Engineer: The target is a bacterial glyoxalase/fosfomycin resistance/dioxygenase domain-containing protein.

Target sequence: MIQFIHHVAIIVSSEETVEFYRKLGFQETFRKTRAYDTIVLMSGHGFELEMFIDSNHPKKEKPEPLGLRHLALKVDNIETTAKELDIVAGEIMLDWVGKRFCFVSDPDGNSVELHE

Starting minibinder: GPSPYTKEELYARAQELLARIAAEIERIGDARVQLVGIADMYHSMARELAEFARELPGEEGKERLDHLVRALERALARLEQ

Modelled complex:
């Protein structure tokens, strides 16, 4: 039976973006350089990020293409989290049921949602 | 809440702010990737939330639009810095 999320994979352009996810509380557990990319596994928040570092990939499209849109991370308080992690968060909005959320962006333009 | 504006006035204001945000995204382009990434998500989600709030009955829709307008004004101000 399906149990839980094992990992989420993301393509990034550089170590700068790996550092962004380290600030979000993910910690590197594995690294391997291949001929065309570098794989970095990062664990945090009950699951794994599988990161592929390869600057040859196209930048994010605008408007967004079909596919997975963003990763959402549960937080207790947006303002406190953004301040403690030293991340720039967008303005807070209310979701469909009135709960607070905002977006942050990694250096490659991949969106991450902080949701209370 | 005590907003002096009608729901339709708040909706129209939200549409105006969304148009201004879209213009700022285009002006900034790739110069500020993280800021533009945040603003793109705001533009997309705020448009859907405005439509949702417009269709909510009574004071709830108005209150949601008022909150959204305030958030959009702050988001635009950050882009204009």
């Amino acid at each position: 039976m399906i149990q839980f999320i094992h990992h989420v994979a993301i393509i990034v352009s550089s170590e700068e973006t790996v550092e962004f996810y380290r600030k979000l509380g993910f910690q590197e557990t594995f690294r391997k350089t291949r001929a065309y990319d570098t794989i970095v596994l990062m664990s945090g928040h009950g699951f794994e990020l599988e990161m592929f570092i390869d600057s040859n990939h196209p930048k994010k499209e605008k408007p967004e293409p079909l596919g997975l849109r963003h990763l959402a991370l549960k937080v207790d308080n947006i303002e406190t989290t953004a301040k403690e992690l030293d991340i720039v968060a967008g303005e807070i909005m209310l979701d469909w049921v009135g709960k607070r959320f905002c977006f942050v962006s990694d250096p490659d333009g991949n969106s991450v949602e902080l949701h209370e | 809440g005590p907003s002096p504006y009608t729901k339709e006035e708040l909706y129209a204001r939200a549409q105006e702010l969304l148009a201004r945000i879209a213009a700022e995204i285009e002006r900034i382009g790739d110069a500020r990737v993280q800021l533009v990434g945040i603003a793109d998500m705001y533009h997309s989600m705020a448009r859907e939330l405005a439509e949702f709030a417009r269709e909510l009955p009574g004071e709830e829709g108005k209150e949601r639009l008022d909150h959204l307008v305030r958030a959009l004004e702050r988001a635009l101000a950050r882009l204009e810095q």

All structures and binding outcomes here are computed predictions, not measurements.

In the first trial, is the binder mutation K62P predicted to impair binding?

Analyst: Yes, predicted binding is impaired. The binder's K62 makes no steady contact with the target, yet the variant has no reliable placement. Proline may disturb helix 3, where it sits.

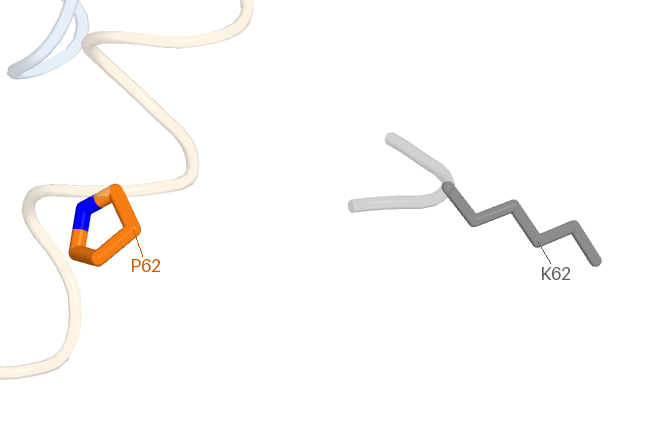
K62P overlaid on the parent pose, with old side chains gray, new ones orange and target residues blue, though none is near enough here. Dashes in these pictures mark polar contacts in a single prediction; the text follows the consensus of the predictions, so the two can differ.

Engineer: Up, down or flat: how does Q34K affect predicted binding?

Analyst: Up, by a lot, and this becomes the parent sequence. In helix 2, Q34 hydrogen-bonds to the target's S105 backbone and lies against S105, D106 and P107; lysine keeps only P107. The binder's H67 gains target M93, while its V33 and S44 lose target D108 and R69. These contacts don't explain the gain, though positive charge may suit the acidic loop nearby.

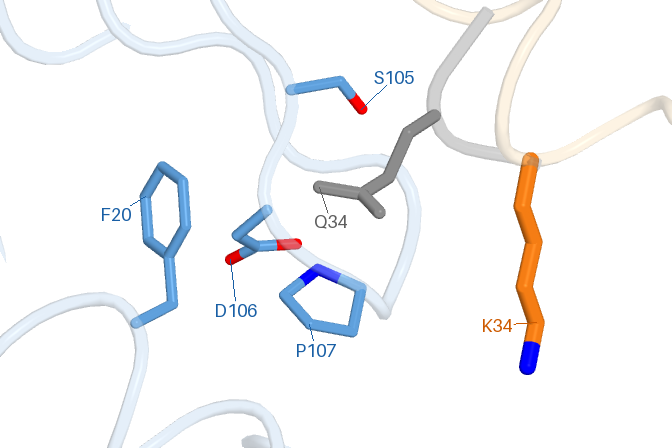
Q34K with target F20, S105, D106 and P107.

Engineer: Would you expect F52L to loosen the binder's hold?

Analyst: Yes, the predicted hold loosens sharply. F52, in helix 2, rests against the target's W96, and with leucine the complex becomes uncertain. That tryptophan probably needs a broad aromatic partner.

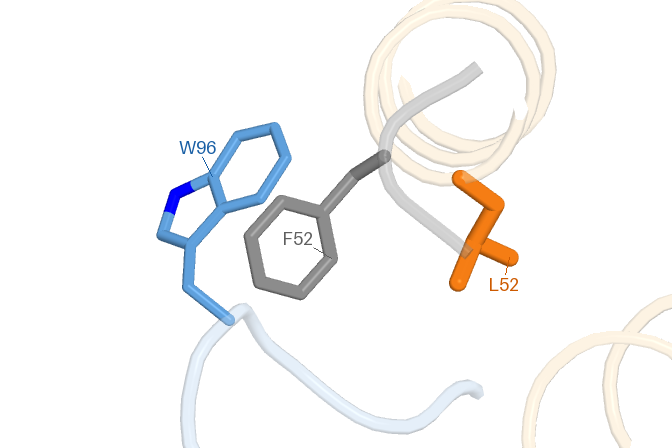
F52L overlaid on the parent pose, beside target W96.

Engineer: Do K34E, R64Q and R74H together impair predicted binding?

Analyst: Yes, severely, leaving no dependable pose. In the parent sequence, K34 touches target P107, while on helix 3, R64 hydrogen-bonds to the target's D95 and W96 backbone and R74 forms a salt bridge with its E91. Removing positive charge near acidic residues may hurt, but no single mutation can be blamed.

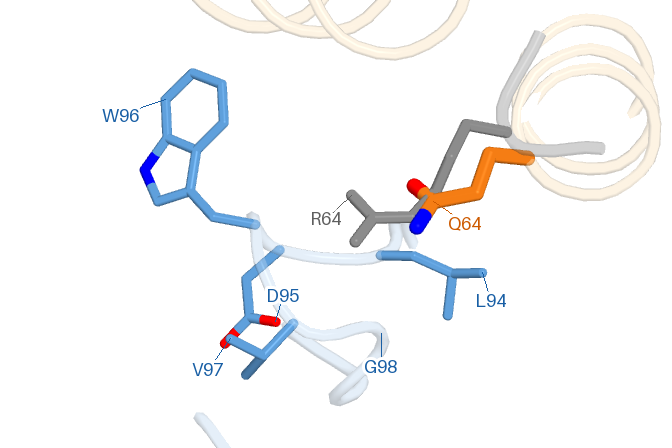
R64Q with target L94, D95, W96, V97 and G98.

Engineer: Which way does predicted binding move with L49R, R64K and A71R?

Analyst: Far down, with no trustworthy placement. The binder's L49, in helix 2, nestles among target M93, D95, W96 and F101, and its A71, in helix 3, grazes target E91 and I92. Arginines could crowd these sites, and lysine may not reproduce R64's backbone bonds; the effects can't be separated.

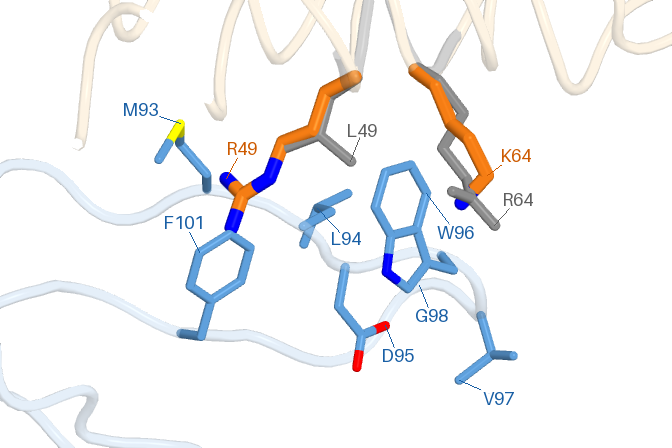
L49R and R64K overlaid on the parent pose, with target M93 through G98 and F101.

Engineer: Should R78M loosen the hold?

Analyst: Yes, the modelled hold loosens greatly, and the pose becomes uncertain. R78, in helix 3, hydrogen-bonds to the target's A89 backbone and forms a salt bridge with its E91. Methionine's side chain can do neither, which likely explains the loss.

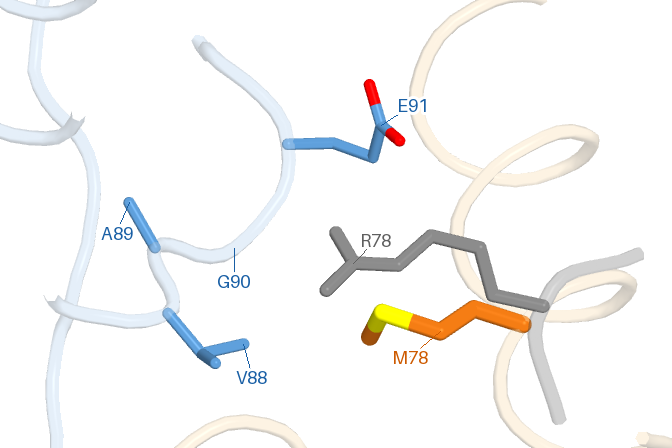
R78M with target V88, A89, G90 and E91.

Engineer: Is S44Q predicted to impair binding?

Analyst: Yes, predicted binding is badly impaired, with no convincing complex. S44, in helix 2, only brushes the target's E64 and R69, so its contacts explain little. Perhaps glutamine is too long for the space.

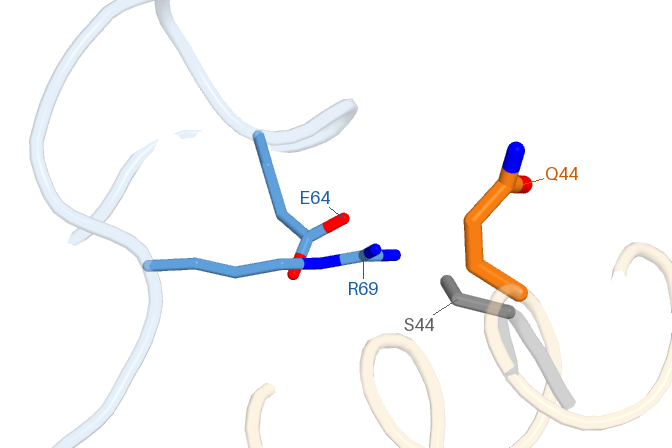
S44Q overlaid on the parent pose, near target E64 and R69.

Engineer: Up, down or flat for Y42F, A46S and L49Y, all in helix 2?

Analyst: Far down in the prediction, which settles on no clear pose. In the parent sequence, Y42 lies against target E91 and M93, A46 skims M93, and L49 occupies the patch by W96. Polarity and bulk change together, so the cause stays open.

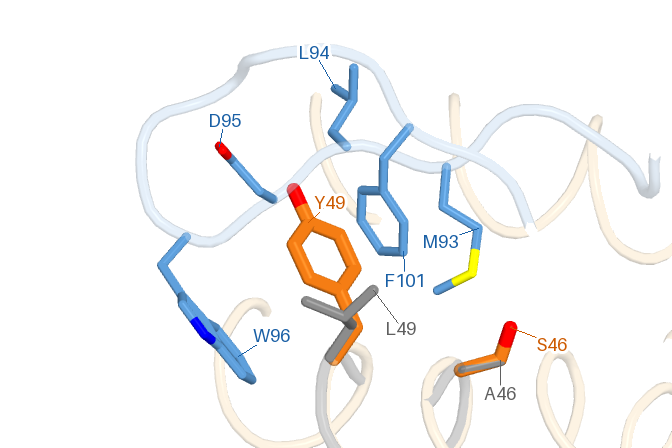
L49Y and A46S with target M93, L94, D95, W96 and F101.

Engineer: Would you expect R78I to weaken the grip?

Analyst: Yes, the predicted grip is much weaker, without a reliable pose. Like methionine, isoleucine cannot pair with target E91 or bond to the A89 backbone. Both results suggest that hydrophobic bulk is no substitute for this arginine.

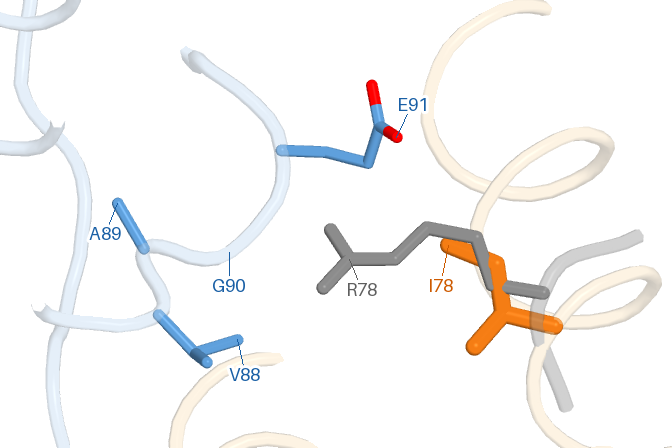
R78I with target V88, A89, G90 and E91.

Engineer: Does Y42E impair predicted binding?

Analyst: No, it improves predicted binding greatly and becomes the parent sequence. Tyrosine lies against target E91 and M93; glutamate keeps M93 and hydrogen-bonds to the E91 backbone. Its carboxylate probably accepts that bond from an exposed amide, which may outweigh having an acidic neighbor. The binder's D30 also gains a salt bridge to target K59, and its V33 and K34 pick up target D108 and D106, although R78 loses its bond to target A89.

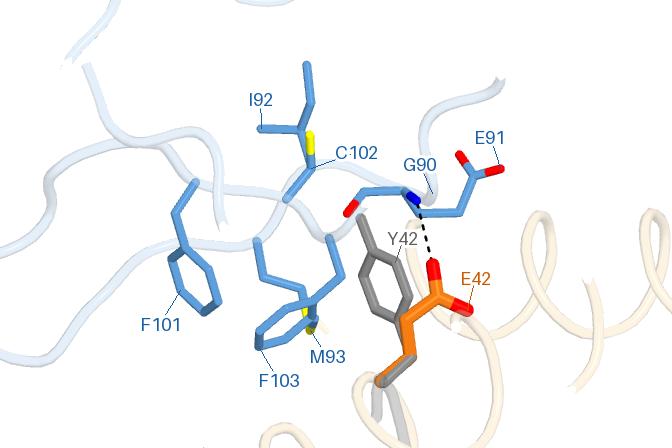
Y42E with target G90 through M93 and F101 through F103.

Engineer: Up, down or flat for L49Y alone?

Analyst: Flat: predicted binding is about the same, so the parent sequence stays. Tyrosine touches the same target residues as leucine: M93, D95, W96 and F101. The site apparently accepts a ring without rewarding it here.

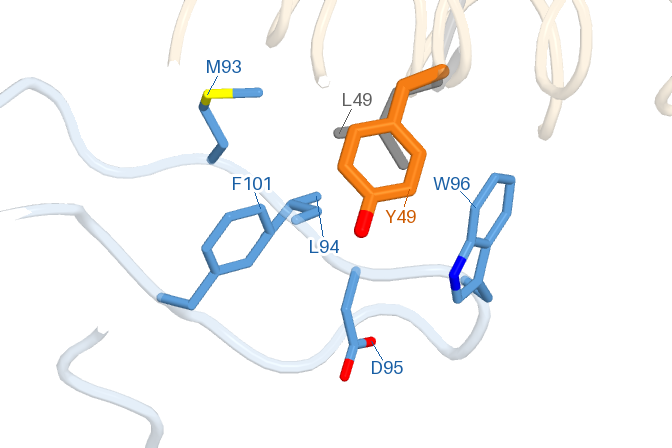
L49Y with target M93, L94, D95, W96 and F101.

Engineer: Would you expect M45F to loosen the hold?

Analyst: Yes, the computed hold loosens sharply, and no placement is convincing. M45, in helix 2, rests on the target's F103. A rigid ring may fit less easily than flexible methionine among the present binder neighbors.

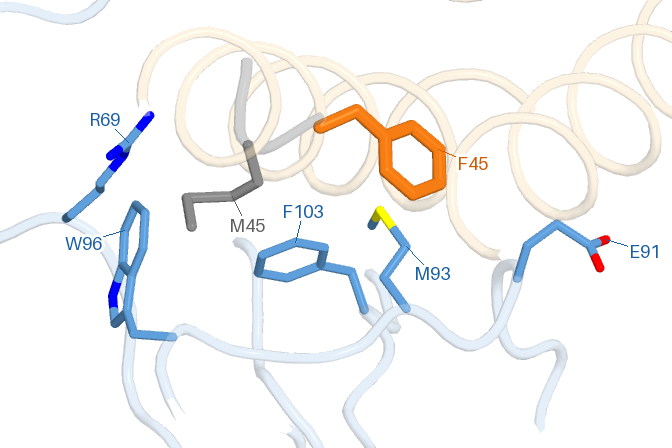
M45F overlaid on the parent pose, with target R69, E91, M93, W96 and F103.

Engineer: Are A23V, K34Q and L49K together predicted to impair binding?

Analyst: Yes, predicted binding falls steeply and the pose is unresolved. The binder's A23, in helix 1, has no steady target contact, and its K34 touches target D106 and P107. A charge at binder position 49, beside the target's hydrophobic residues, is a plausible cause, but isn't tested alone.

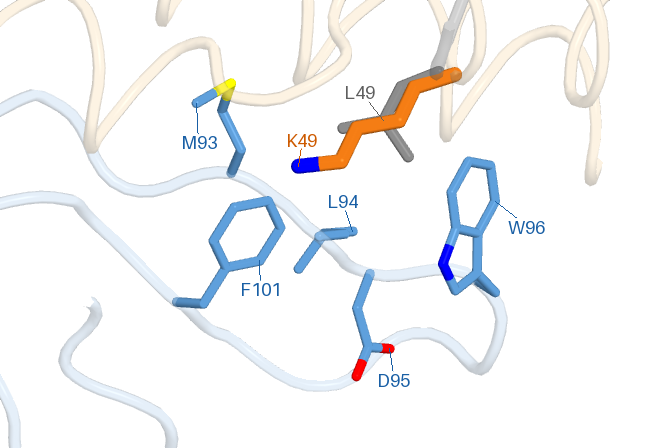
L49K overlaid on the parent pose, with target M93, L94, D95, W96 and F101.

Engineer: Which way does R74F move predicted binding?

Analyst: Far down, with no dependable complex. The binder's R74 both leans on target E91 and forms a salt bridge with it. Phenylalanine offers surface but no charge, probably a poor trade beside a carboxylate.

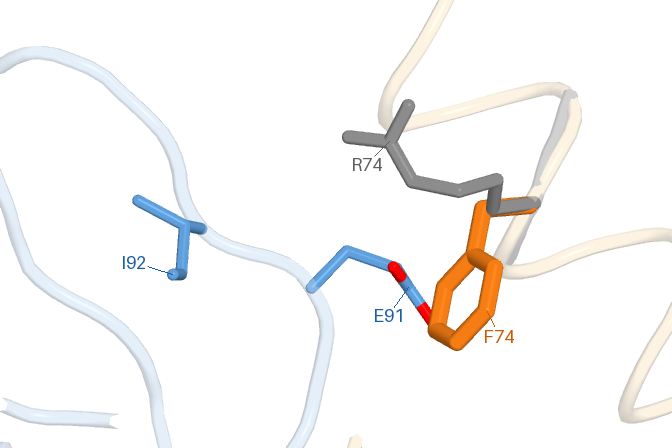
R74F overlaid on the parent pose, near target E91 and I92.

Engineer: Should E48D loosen the hold?

Analyst: No, the predicted hold is essentially unchanged, and the parent sequence stays. E48, in helix 2, forms a salt bridge with target R69; the shorter aspartate loses it and just grazes target W96, while binder M45 gains target F101. That bridge seems dispensable.

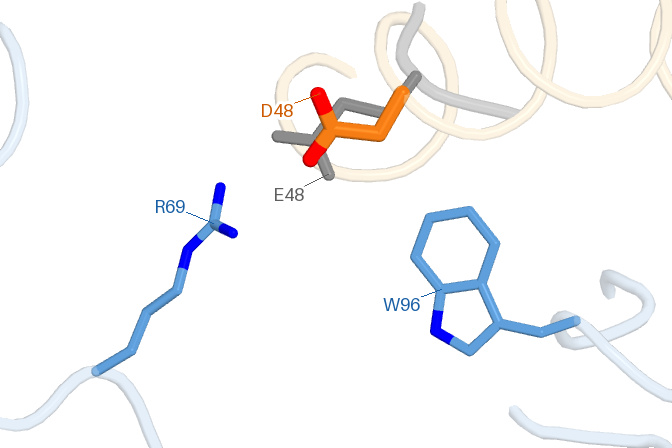
E48D with target R69 and W96.

Engineer: Do K34Q, M45F and L49Y together impair predicted binding?

Analyst: No, they improve predicted binding and give a new parent sequence. Q34 regains its hydrogen bond to the target's S105 backbone. F45 reaches beyond target F103 to M93, W96 and F101. Y49 gives up target M93 and F101, lies along L94, D95 and W96, and hydrogen-bonds to the D95 backbone. Binder A71 gains target M93, while M41 loses target H70 and E48 its bridge to target R69.

Alone, M45F is strongly unfavorable and L49Y neutral, so the mutations appear to depend on one another. Tyrosine may vacate space that phenylalanine fills, but no variant isolates that pair from K34Q.

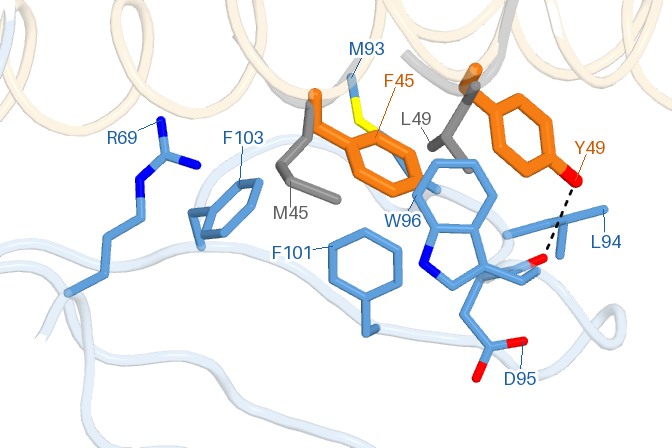
L49Y and M45F with target R69, M93 through W96, F101 and F103.

Engineer: Which design is best overall?

Analyst: That one, predicted to bind far better than the start, with a confidently modelled interface. It carries Y42E, M45F and L49Y, and position 34 is glutamine again.

Final sequence: GPSPYTKEELYARAQELLARIAAEIERIGDARVQLVGIADMEHSFAREYAEFARELPGEEGKERLDHLVRALERALARLEQ

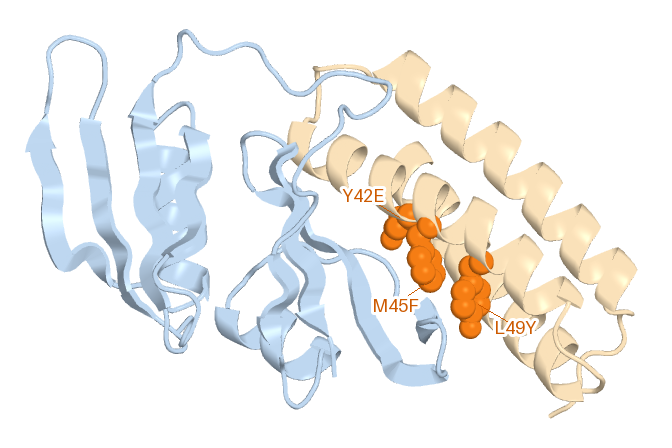
The final complex, target pale blue and binder pale orange, with side chains that differ from the start as orange spheres.

Engineer: What does this target want from a binder?

Analyst: The predictions favor aromatic cover for the target's M93, W96, F101 and F103 patch: binder F52, plus F45 when accompanied by Y49 and Q34. They favor glutamate at 42 for the target's E91 backbone, and arginines at 74 and 78 by its side chain. Position 34 takes glutamine or lysine, depending on context. Binder I38, M41 and R64 also contact the target, though none is tested alone.

They disfavor hydrophobic replacements for R74 or R78, leucine at 52, glutamine at 44 and proline at 62. Positive charge at 49 is suspect too, though it appears only alongside other mutations.